# Mutating a nanobody against a HicB-like antitoxin

The starting design is a 123-residue nanobody that sits across a helix and a neighboring strand of its target, a HicB-like antitoxin domain-containing protein. All structures and binding effects here are computed, so treat them as plausible guesses rather than measurements.

Target sequence: MRKKKISYKNRQLPVLIEKDEDGFYVVECPLFSGCYTQGKTLDEALKNIHEVIEICLKERENQKELKEYHPQELSFHTINLPDKLYA

Starting nanobody: QVQLVESGGGLAKPGGSLRLSCVATGTISNILLGGWYRQAPGKDRELVAEIFASGNTNYADSVKGRFTISRDDAKNAVYLQMSDLKSEDTAVYYCNIYAFSRGPPSYLLYEYWGQGTRVTVSS

Computed backbone of the complex, before any changes:
């Protein structure tokens, strides 16, 4: 029996990256549950998330999610939270 | 300094059962993918079963309906229940785990392999 081989050449996946308070780059791929990692540099974090994505893509449900993923637009926005608390 | 502690192998008769256990000790937070591979003498190592963090599983065709993989995240453990054993199941079984580190640094993914446990099925 042979291993299942997965190839997704020329696909681009969104990743969210933040530099945390300890200076690490924390990165997440929002398409797949549990798909996150970190790195000391941006390049390291991107390399690491690529490896996690490859493991996540071994799962058929994630393969299906990627196959159906065709956004017309990707954007990032911030939302202002008010100072007021409701009682 | 994560170690995989494998157990449950040994000698069985055809039609018998064994339960393999693989417990990850040390500094991991969670298992992204766990699995069992096997290698018989003169053969390539082959996937037997794997289980994702979602609980979804894959099985080699040769073991479907006879083997069940499961996980216990509280114990950082992966199990293989082997039933209706056949002589063709004789092999060294290896636990394979992809797991995130428990910090710092946290959330680094590492691959681990067990030392192997022998399963012998003979009449």
């Amino acid at each position: 029996m042979r291993k299942k081989k997965i190839s997704y050449k020329n696909r681009q996946l969104p990743v969210l990256i933040e530099k945390d308070e300890d200076g690490f780059y924390v990165v997440e791929c929002p398409l797949f549950s549990g798909c996150y990692t970190q790195g000391k540099t941006l390049d390291e974090a991107l390399k690491n998330i690529h490896e996690v994505i490859e493991i996540c893509l071994k799962e058929r449900e994630n393969q299906k999610e990627l196959k159906e993923y065709h956004p017309q637009e990707l954007s990032f926005h911030t939302i202002n939270l008010p100072d007021k608390l409701y009682a | 300094q994560v170690q995989l502690v494998e157990s449950g192998g040994g000698l069985a008769k055809p039609g018998g059962s064994l339960r393999l256990s693989c417990v990850a000790t040390g500094t991991i937070s969670n298992i992204l993918l766990g699995g069992w591979y096997r290698q018989a003498p003169g053969k390539d190592r082959e996937l037997v079963a794997e289980i994702f963090a979602s609980g979804n599983t894959n099985y080699a065709d040769s073991v479907k309906g006879r083997f069940t993989i499961s996980r216990d995240d509280a114990k950082n453990a992966v199990y293989l229940q082997m039933s209706d054993l056949k002589s063709e199941d004789t092999a060294v079984y290896y636990c394979n785990i992809y797991a995130f580190s428990r910090g710092p640094p946290s959330y680094l993914l590492y691959e681990y392999w067990g030392q192997g446990t022998r399963v012998t099925v003979s009449s």

Numbering is sequential along each chain, with no antibody scheme applied. On the target helix, Ile55 meets binder Leu32 and Leu33 of CDR1 and Tyr98 of CDR3, while target Val52 meets binder Phe100 and Leu109. At the end of the helix, CDR2 presents Phe52, Ser54 and Asn56 to the patch formed by target Lys58 and Glu59. CDR3 also lies along the target strand from Tyr36 to Gln38.

## Step 1: Ser54Lys/Tyr107Ile

Binder Ser54 hydrogen-bonds to target Glu59, while Tyr107 rests against target Tyr36 and Thr37, with a backbone hydrogen bond to the latter. The double mutation compromises predicted affinity and is dropped. The mutant cannot be placed reliably on the target, so there are no contacts to show which change is responsible.

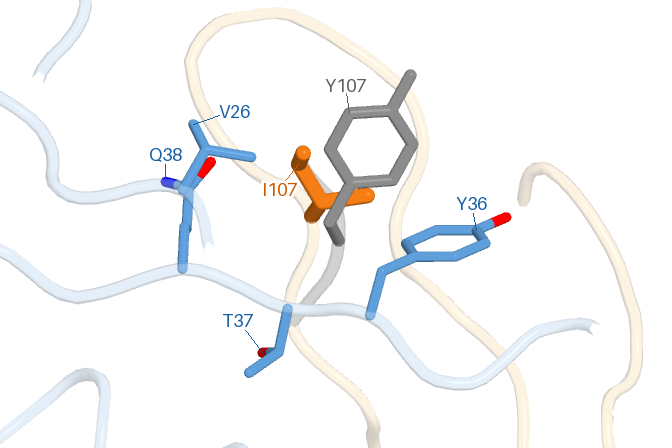
Tyr107Ile near target Val26, Tyr36, Thr37 and Gln38, with the old side chain gray, the new one orange and target residues blue. Here and below, any dashes link polar atoms that lie close in one sampled model; the text follows the consensus of the predictions, so the two can differ.

## Step 2: Phe100Tyr

In CDR3, Phe100 lies against target Tyr36 and Val52. The tyrosine mutant is predicted to be affinity-enhancing and becomes the best design so far.

Tyr100 keeps the packing with target Tyr36, though not Val52, and hydrogen-bonds to the target backbone at Gly34 and Tyr36. The added hydroxyl probably helps by pairing with backbone groups that phenylalanine cannot satisfy. Nearby, binder Pro105 reaches target Gln38, and Tyr107 reaches target Val26 and takes over Ser106's backbone bond to Gln38. Binder Leu32 loses its packing on the helix.

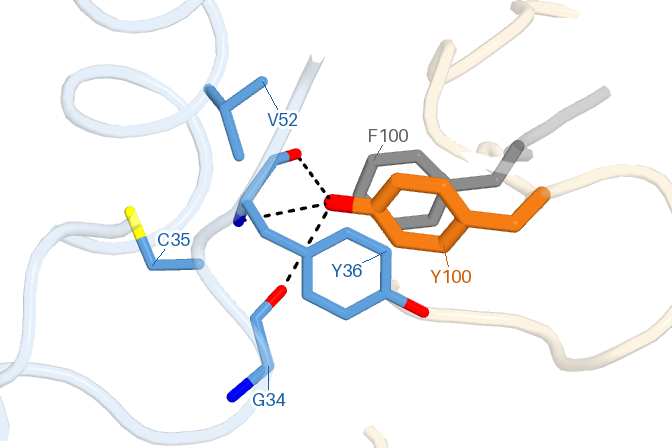
Phe100Tyr with target Gly34, Cys35, Tyr36 and Val52.

## Step 3: Asn56Ile/Tyr107Phe

Binder Asn56 touches and hydrogen-bonds to target Glu59, and Tyr107 spans target Val26 and Tyr36 through Gln38. Taken together, the mutations appear to strongly disfavor binding in the prediction, and neither is kept. No dependable pose emerges. Isoleucine's side chain cannot hydrogen-bond to glutamate, which makes it a suspect, but its effect is not isolated.

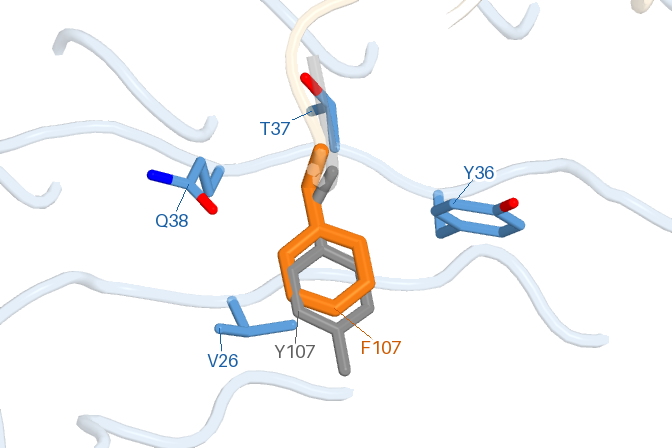
Tyr107Phe with target Val26, Tyr36, Thr37 and Gln38.

## Step 4: Phe52His/Asn58Glu

In CDR2, Phe52 leans on target Lys58 and Glu59, while binder Asn58 only grazes that lysine. For predicted binding, the pair is detrimental and is discarded.

His52 touches the same residues as the phenylalanine, and Glu58 gains a salt bridge to target Arg60, so the contacts do not explain the loss. Perhaps the smaller, more polar ring covers the aliphatic parts of the target side chains less well.

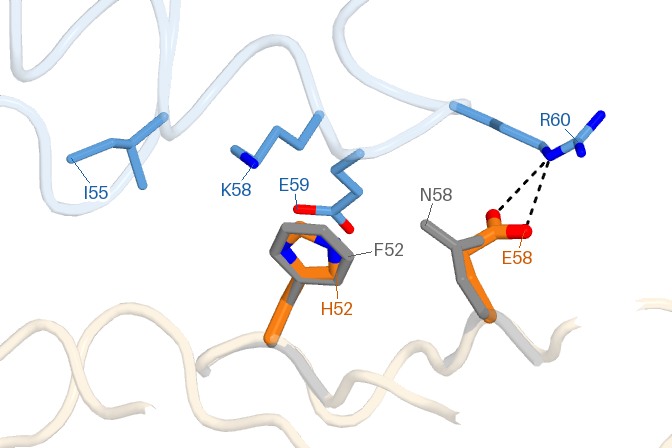
Phe52His/Asn58Glu with target Ile55, Lys58, Glu59 and Arg60.

## Step 5: Ser54His/Leu108Asp

Binder Ser54 bonds to target Glu59, and Leu108 in CDR3 contacts target Gln38. The double mutation severely compromises predicted affinity and is dropped. The modelled placement is too uncertain to interpret. Histidine may be too bulky for the serine's spot, though the new negative charge could also be at fault.

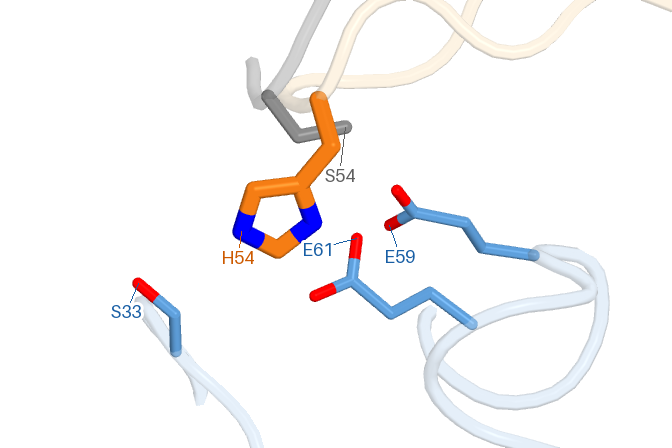
Ser54His with target Ser33, Glu59 and Glu61.

## Step 6: Tyr98Phe

Binder Tyr98 sits against target Ile55. The mutant's predicted classification is affinity-neutral, so tyrosine stays. Phe98 makes the same contact, suggesting that the ring does the work on this hydrophobic patch and the hydroxyl adds little.

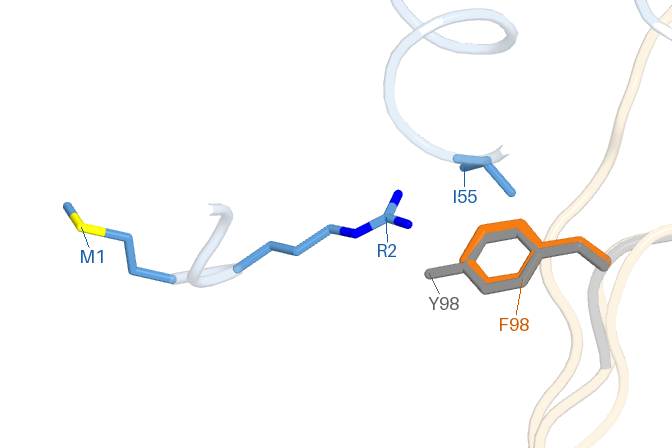
Tyr98Phe with target Met1, Arg2 and Ile55.

## Step 7: Tyr107Met

Binder Tyr107 covers target Val26 and Tyr36 through Gln38, with a backbone hydrogen bond to Gln38. Taken on its own, Tyr107Met appears binding-neutral in the prediction and is not adopted. Methionine preserves those contacts and adds a backbone bond to target Thr37, so an aromatic ring seems unnecessary here.

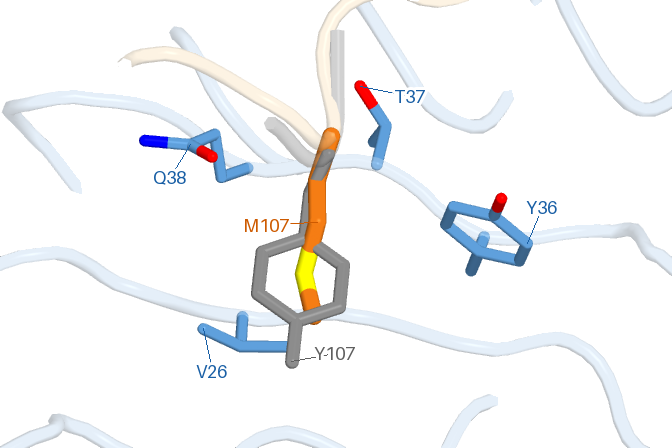
Tyr107Met with target Val26, Tyr36, Thr37 and Gln38.

## Step 8: Pro105Arg/Ser106Pro

In CDR3, Pro105 rests on target Gln38, while Ser106 only brushes target Tyr36 and Gln38. For predicted binding, the pair is beneficial, and both mutations join the best design so far.

Arg105 packs against target Phe24 as well as Gln38, despite approaching the like charge of target Lys40. Pro106 remains peripheral, and binder Leu108 loses its packing on Gln38. Arginine's reach may help, or the relocated proline may shape the loop favorably; the two cannot be separated here.

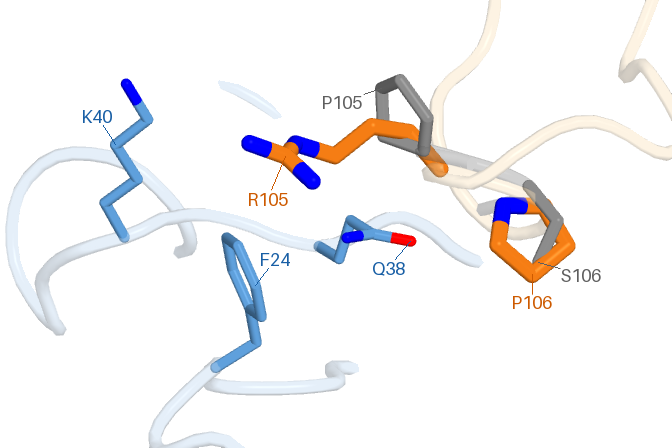
Pro105Arg/Ser106Pro with target Phe24, Gln38 and Lys40.

## Step 9: Tyr100Arg/Pro104Glu

Binder Tyr100 bonds to the target backbone at Gly34 and Tyr36, whereas Pro104 has no consistent partner. The double mutation boosts predicted affinity and is carried forward.

Arg100 retains the backbone bonds and the packing on target Tyr36, and adds a further hydrogen bond to that tyrosine. Glu104 just skims target Gln38, and binder Asn58 gains a bond to the backbone of target Lys58. The contacts point toward arginine, a versatile hydrogen-bond donor, but the gain belongs to the pair.

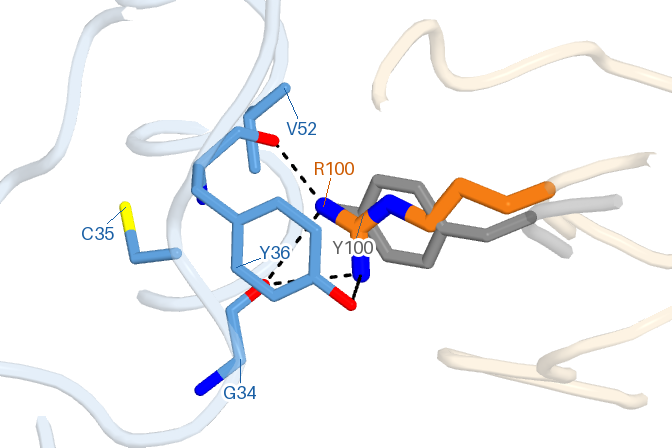
Tyr100Arg with target Gly34, Cys35, Tyr36 and Val52.

## Step 10: Leu109Phe

In CDR3, Leu109 nestles against Val52 of the target helix. The mutant is predicted to be strongly affinity-reducing and is rejected. Phe109 still touches that valine, while binder Leu32 shifts from target Gly34 to Ile55. These modest changes hardly explain so large a loss, though the ring may be too big to seat comfortably.

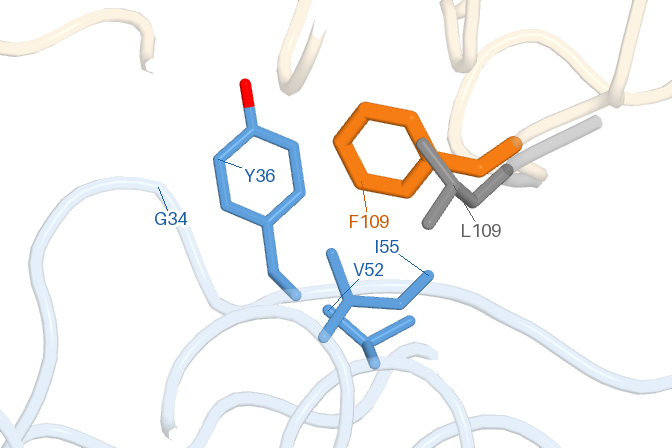
Leu109Phe with target Gly34, Tyr36, Val52 and Ile55.

## Step 11: Phe52Ile/Ser54Pro

Binder Phe52 covers target Lys58 and Glu59, and Ser54 bonds to that glutamate. Together, the mutations are predicted to disfavor binding and are left behind.

Ile52 now meets target Ile55, Cys56 and Glu59, while Pro54 makes no lasting contact. Binder Asn56 and Asn58 also lose their hydrogen bonds to the target. The new hydrophobic packing probably fails to make up for CDR2's lost polar network.

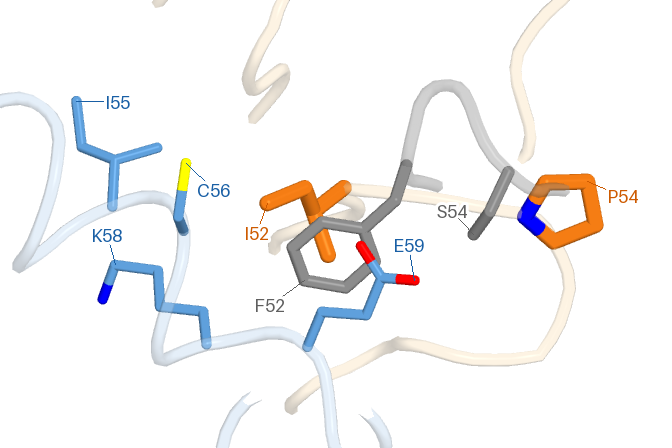
Phe52Ile/Ser54Pro with target Ile55, Cys56, Lys58 and Glu59.

## Step 12: Tyr107Glu

Binder Tyr107 still lies across target Val26 and Tyr36 through Gln38. For predicted binding, glutamate is neutral, and tyrosine stays.

Glu107 packs only against target Gln38 but makes backbone hydrogen bonds with Thr37 and Gln38, and binder Arg105 gains a salt bridge to target Asp20. Backbone bonding may matter more here than side-chain identity, or the new polar contacts may offset the lost packing.

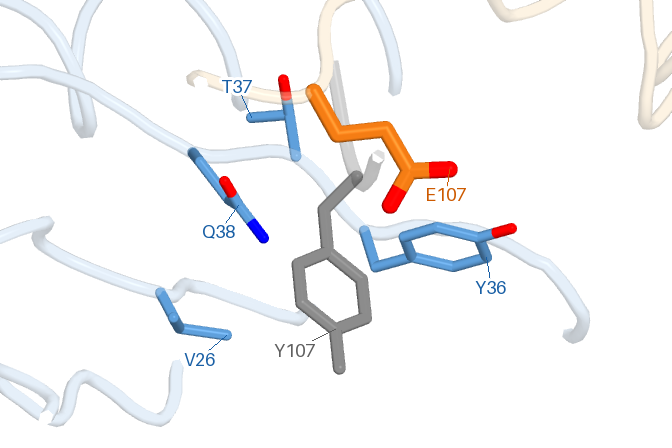
Tyr107Glu with target Val26, Tyr36, Thr37 and Gln38.

## Step 13: Arg100Asn/Pro106Asp

Binder Arg100 bonds to target Gly34 and Tyr36, while Pro106 scarcely reaches target Gln38. The double mutation compromises predicted affinity and is dropped.

Asn100 keeps a hydrogen bond to target Tyr36 but loses the packing and the backbone bonds, and Asp106 stays marginal. Asparagine is probably too short to reach the target backbone, although removing the proline could also loosen the loop.

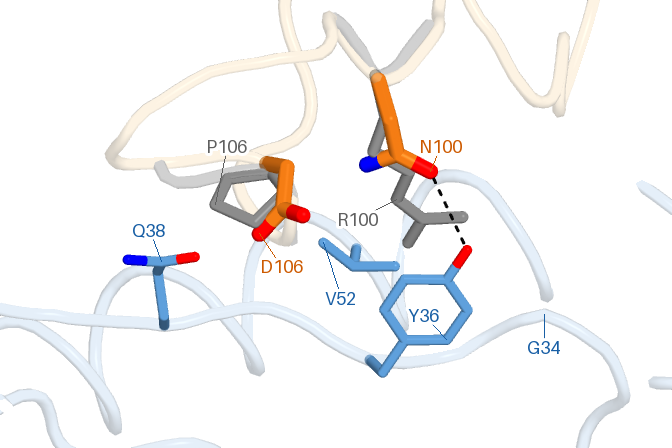
Arg100Asn/Pro106Asp with target Gly34, Tyr36, Gln38 and Val52.

## Step 14: Phe52Leu

Binder Phe52, lying on target Lys58 and Glu59, now changes alone. The computed classification is affinity-reducing, so phenylalanine remains.

Leu52 touches the same residues, but binder Asn56 loses its packing on target Glu59, binder Asn58 loses its bond to the target backbone, and CDR1 contacts rearrange. The broad, nonpolar phenyl ring may hold CDR2 in position, which also fits the losses in the pairs containing histidine and isoleucine here.

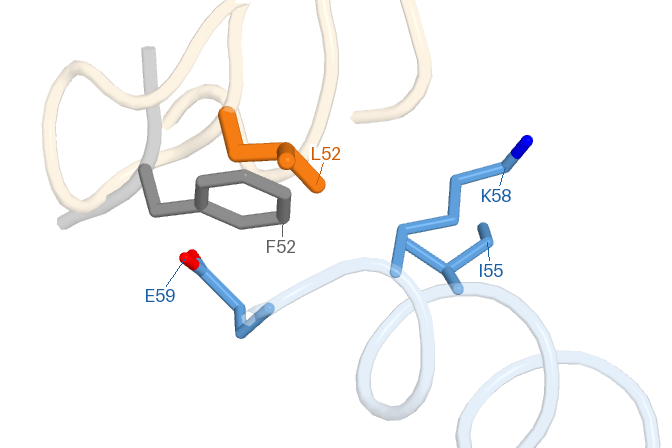
Phe52Leu with target Ile55, Lys58 and Glu59.

## Step 15: Leu108Glu

Binder Leu108 now makes only glancing contact with target Thr37, Gln38 and Asn48. Taken on its own, the mutation is predicted to be binding-neutral and is not kept. Glu108 approaches the like charge of target Glu44 without evident cost, perhaps because it has room to move at the interface edge.

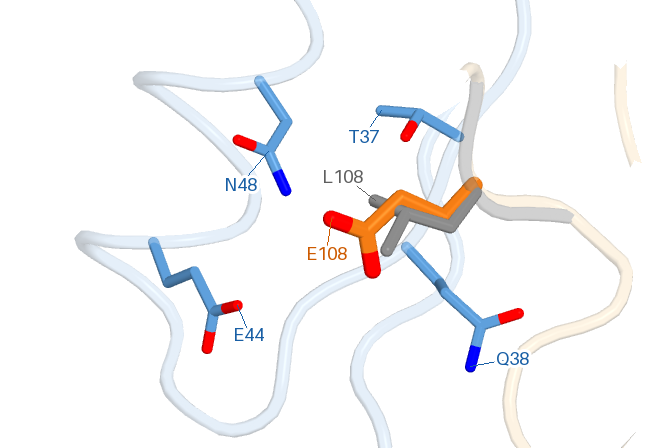
Leu108Glu with target Thr37, Gln38, Glu44 and Asn48.

## Step 16: Leu109Ile

Binder Leu109, against target Val52, is swapped for its isomer. For predicted binding, this is detrimental, and leucine stays.

Ile109 still meets the valine, but binder Leu32 moves from target Gly34 to Ile55, and Arg105 loses its packing on target Gln38. Since isoleucine and phenylalanine are both hydrophobic and both fare worse, leucine's particular shape probably matters.

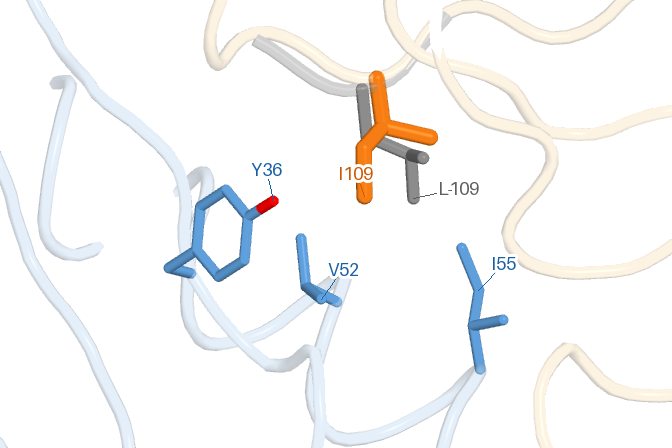
Leu109Ile with target Tyr36, Val52 and Ile55.

## Step 17: Leu32Phe

In CDR1, Leu32 touches target Gly34. The mutation leaves predicted affinity about the same and is not adopted. Phe32 additionally reaches target Ile55 and Cys56, while binder Leu33 packs against target Lys58 and binder Glu50 forms a salt bridge with it. Why these extra contacts bring no benefit is unclear.

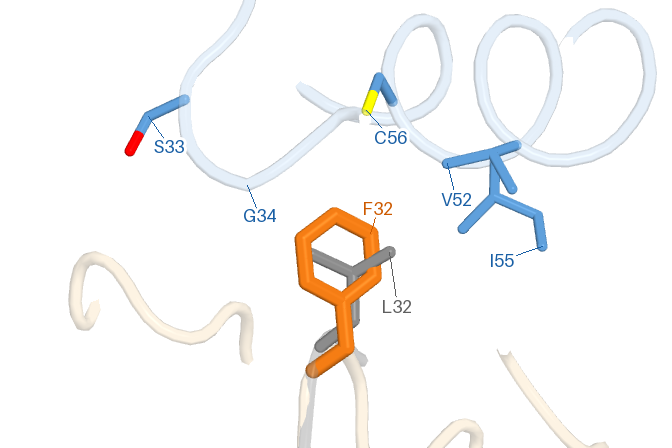
Leu32Phe with target Ser33, Gly34, Val52, Ile55 and Cys56.

## Step 18: Leu108Phe

Binder Leu108 sits loosely beside target Thr37, Gln38 and Asn48. This mutant is classed as affinity-neutral in the prediction, so leucine remains. Phe108 settles against target Asn48, and binder Glu50 gains a salt bridge to target Lys58. As with glutamate, the position seems too peripheral to matter much.

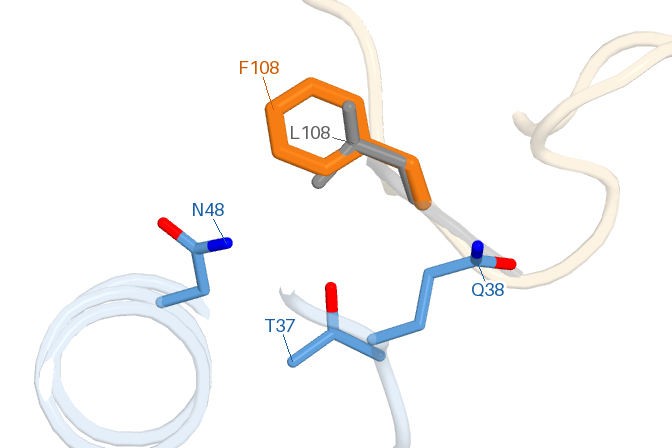
Leu108Phe with target Thr37, Gln38 and Asn48.

## The final design: Phe100Arg/Pro104Glu/Pro105Arg/Ser106Pro

The best design overall comes from step 9, building on steps 2 and 8. It is predicted to bind far better than the start, with moderate confidence in the modelled interface.

Final nanobody: QVQLVESGGGLAKPGGSLRLSCVATGTISNILLGGWYRQAPGKDRELVAEIFASGNTNYADSVKGRFTISRDDAKNAVYLQMSDLKSEDTAVYYCNIYARSRGERPYLLYEYWGQGTRVTVSS

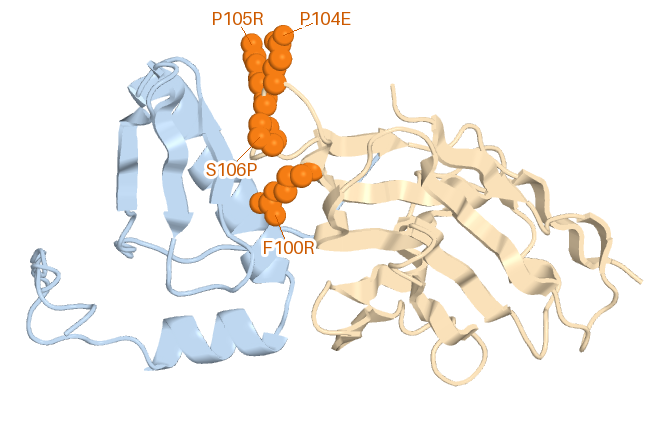
The final complex, with the target pale blue, the binder pale orange and side chains that differ from the start as orange spheres.

## What this target wants from a binder

Along the target strand, the predictions favor a long hydrogen-bond donor at binder position 100 that reaches the backbone of target Gly34 and Tyr36. Tyrosine beats phenylalanine, and arginine paired with Glu104 does better still. Binder Arg105 and Pro106 are also favored as a pair near target Gln38.

Along the helix, they favor specific nonpolar shapes: binder Leu109 on target Val52, and binder Phe52 over target Lys58 and Glu59. Either tyrosine or phenylalanine at binder position 98 serves against target Ile55. Small polar donors at binder positions 54 and 56 look worth keeping for target Glu59, although that evidence comes entirely from double mutations.

Binder positions 32, 107 and 108 tolerate the single mutations tried, without predicted gain. The predictions argue against reshaping binder Leu109, replacing Phe52 or stripping CDR2 of its hydrogen bonds, and against assuming that more contacts mean tighter binding.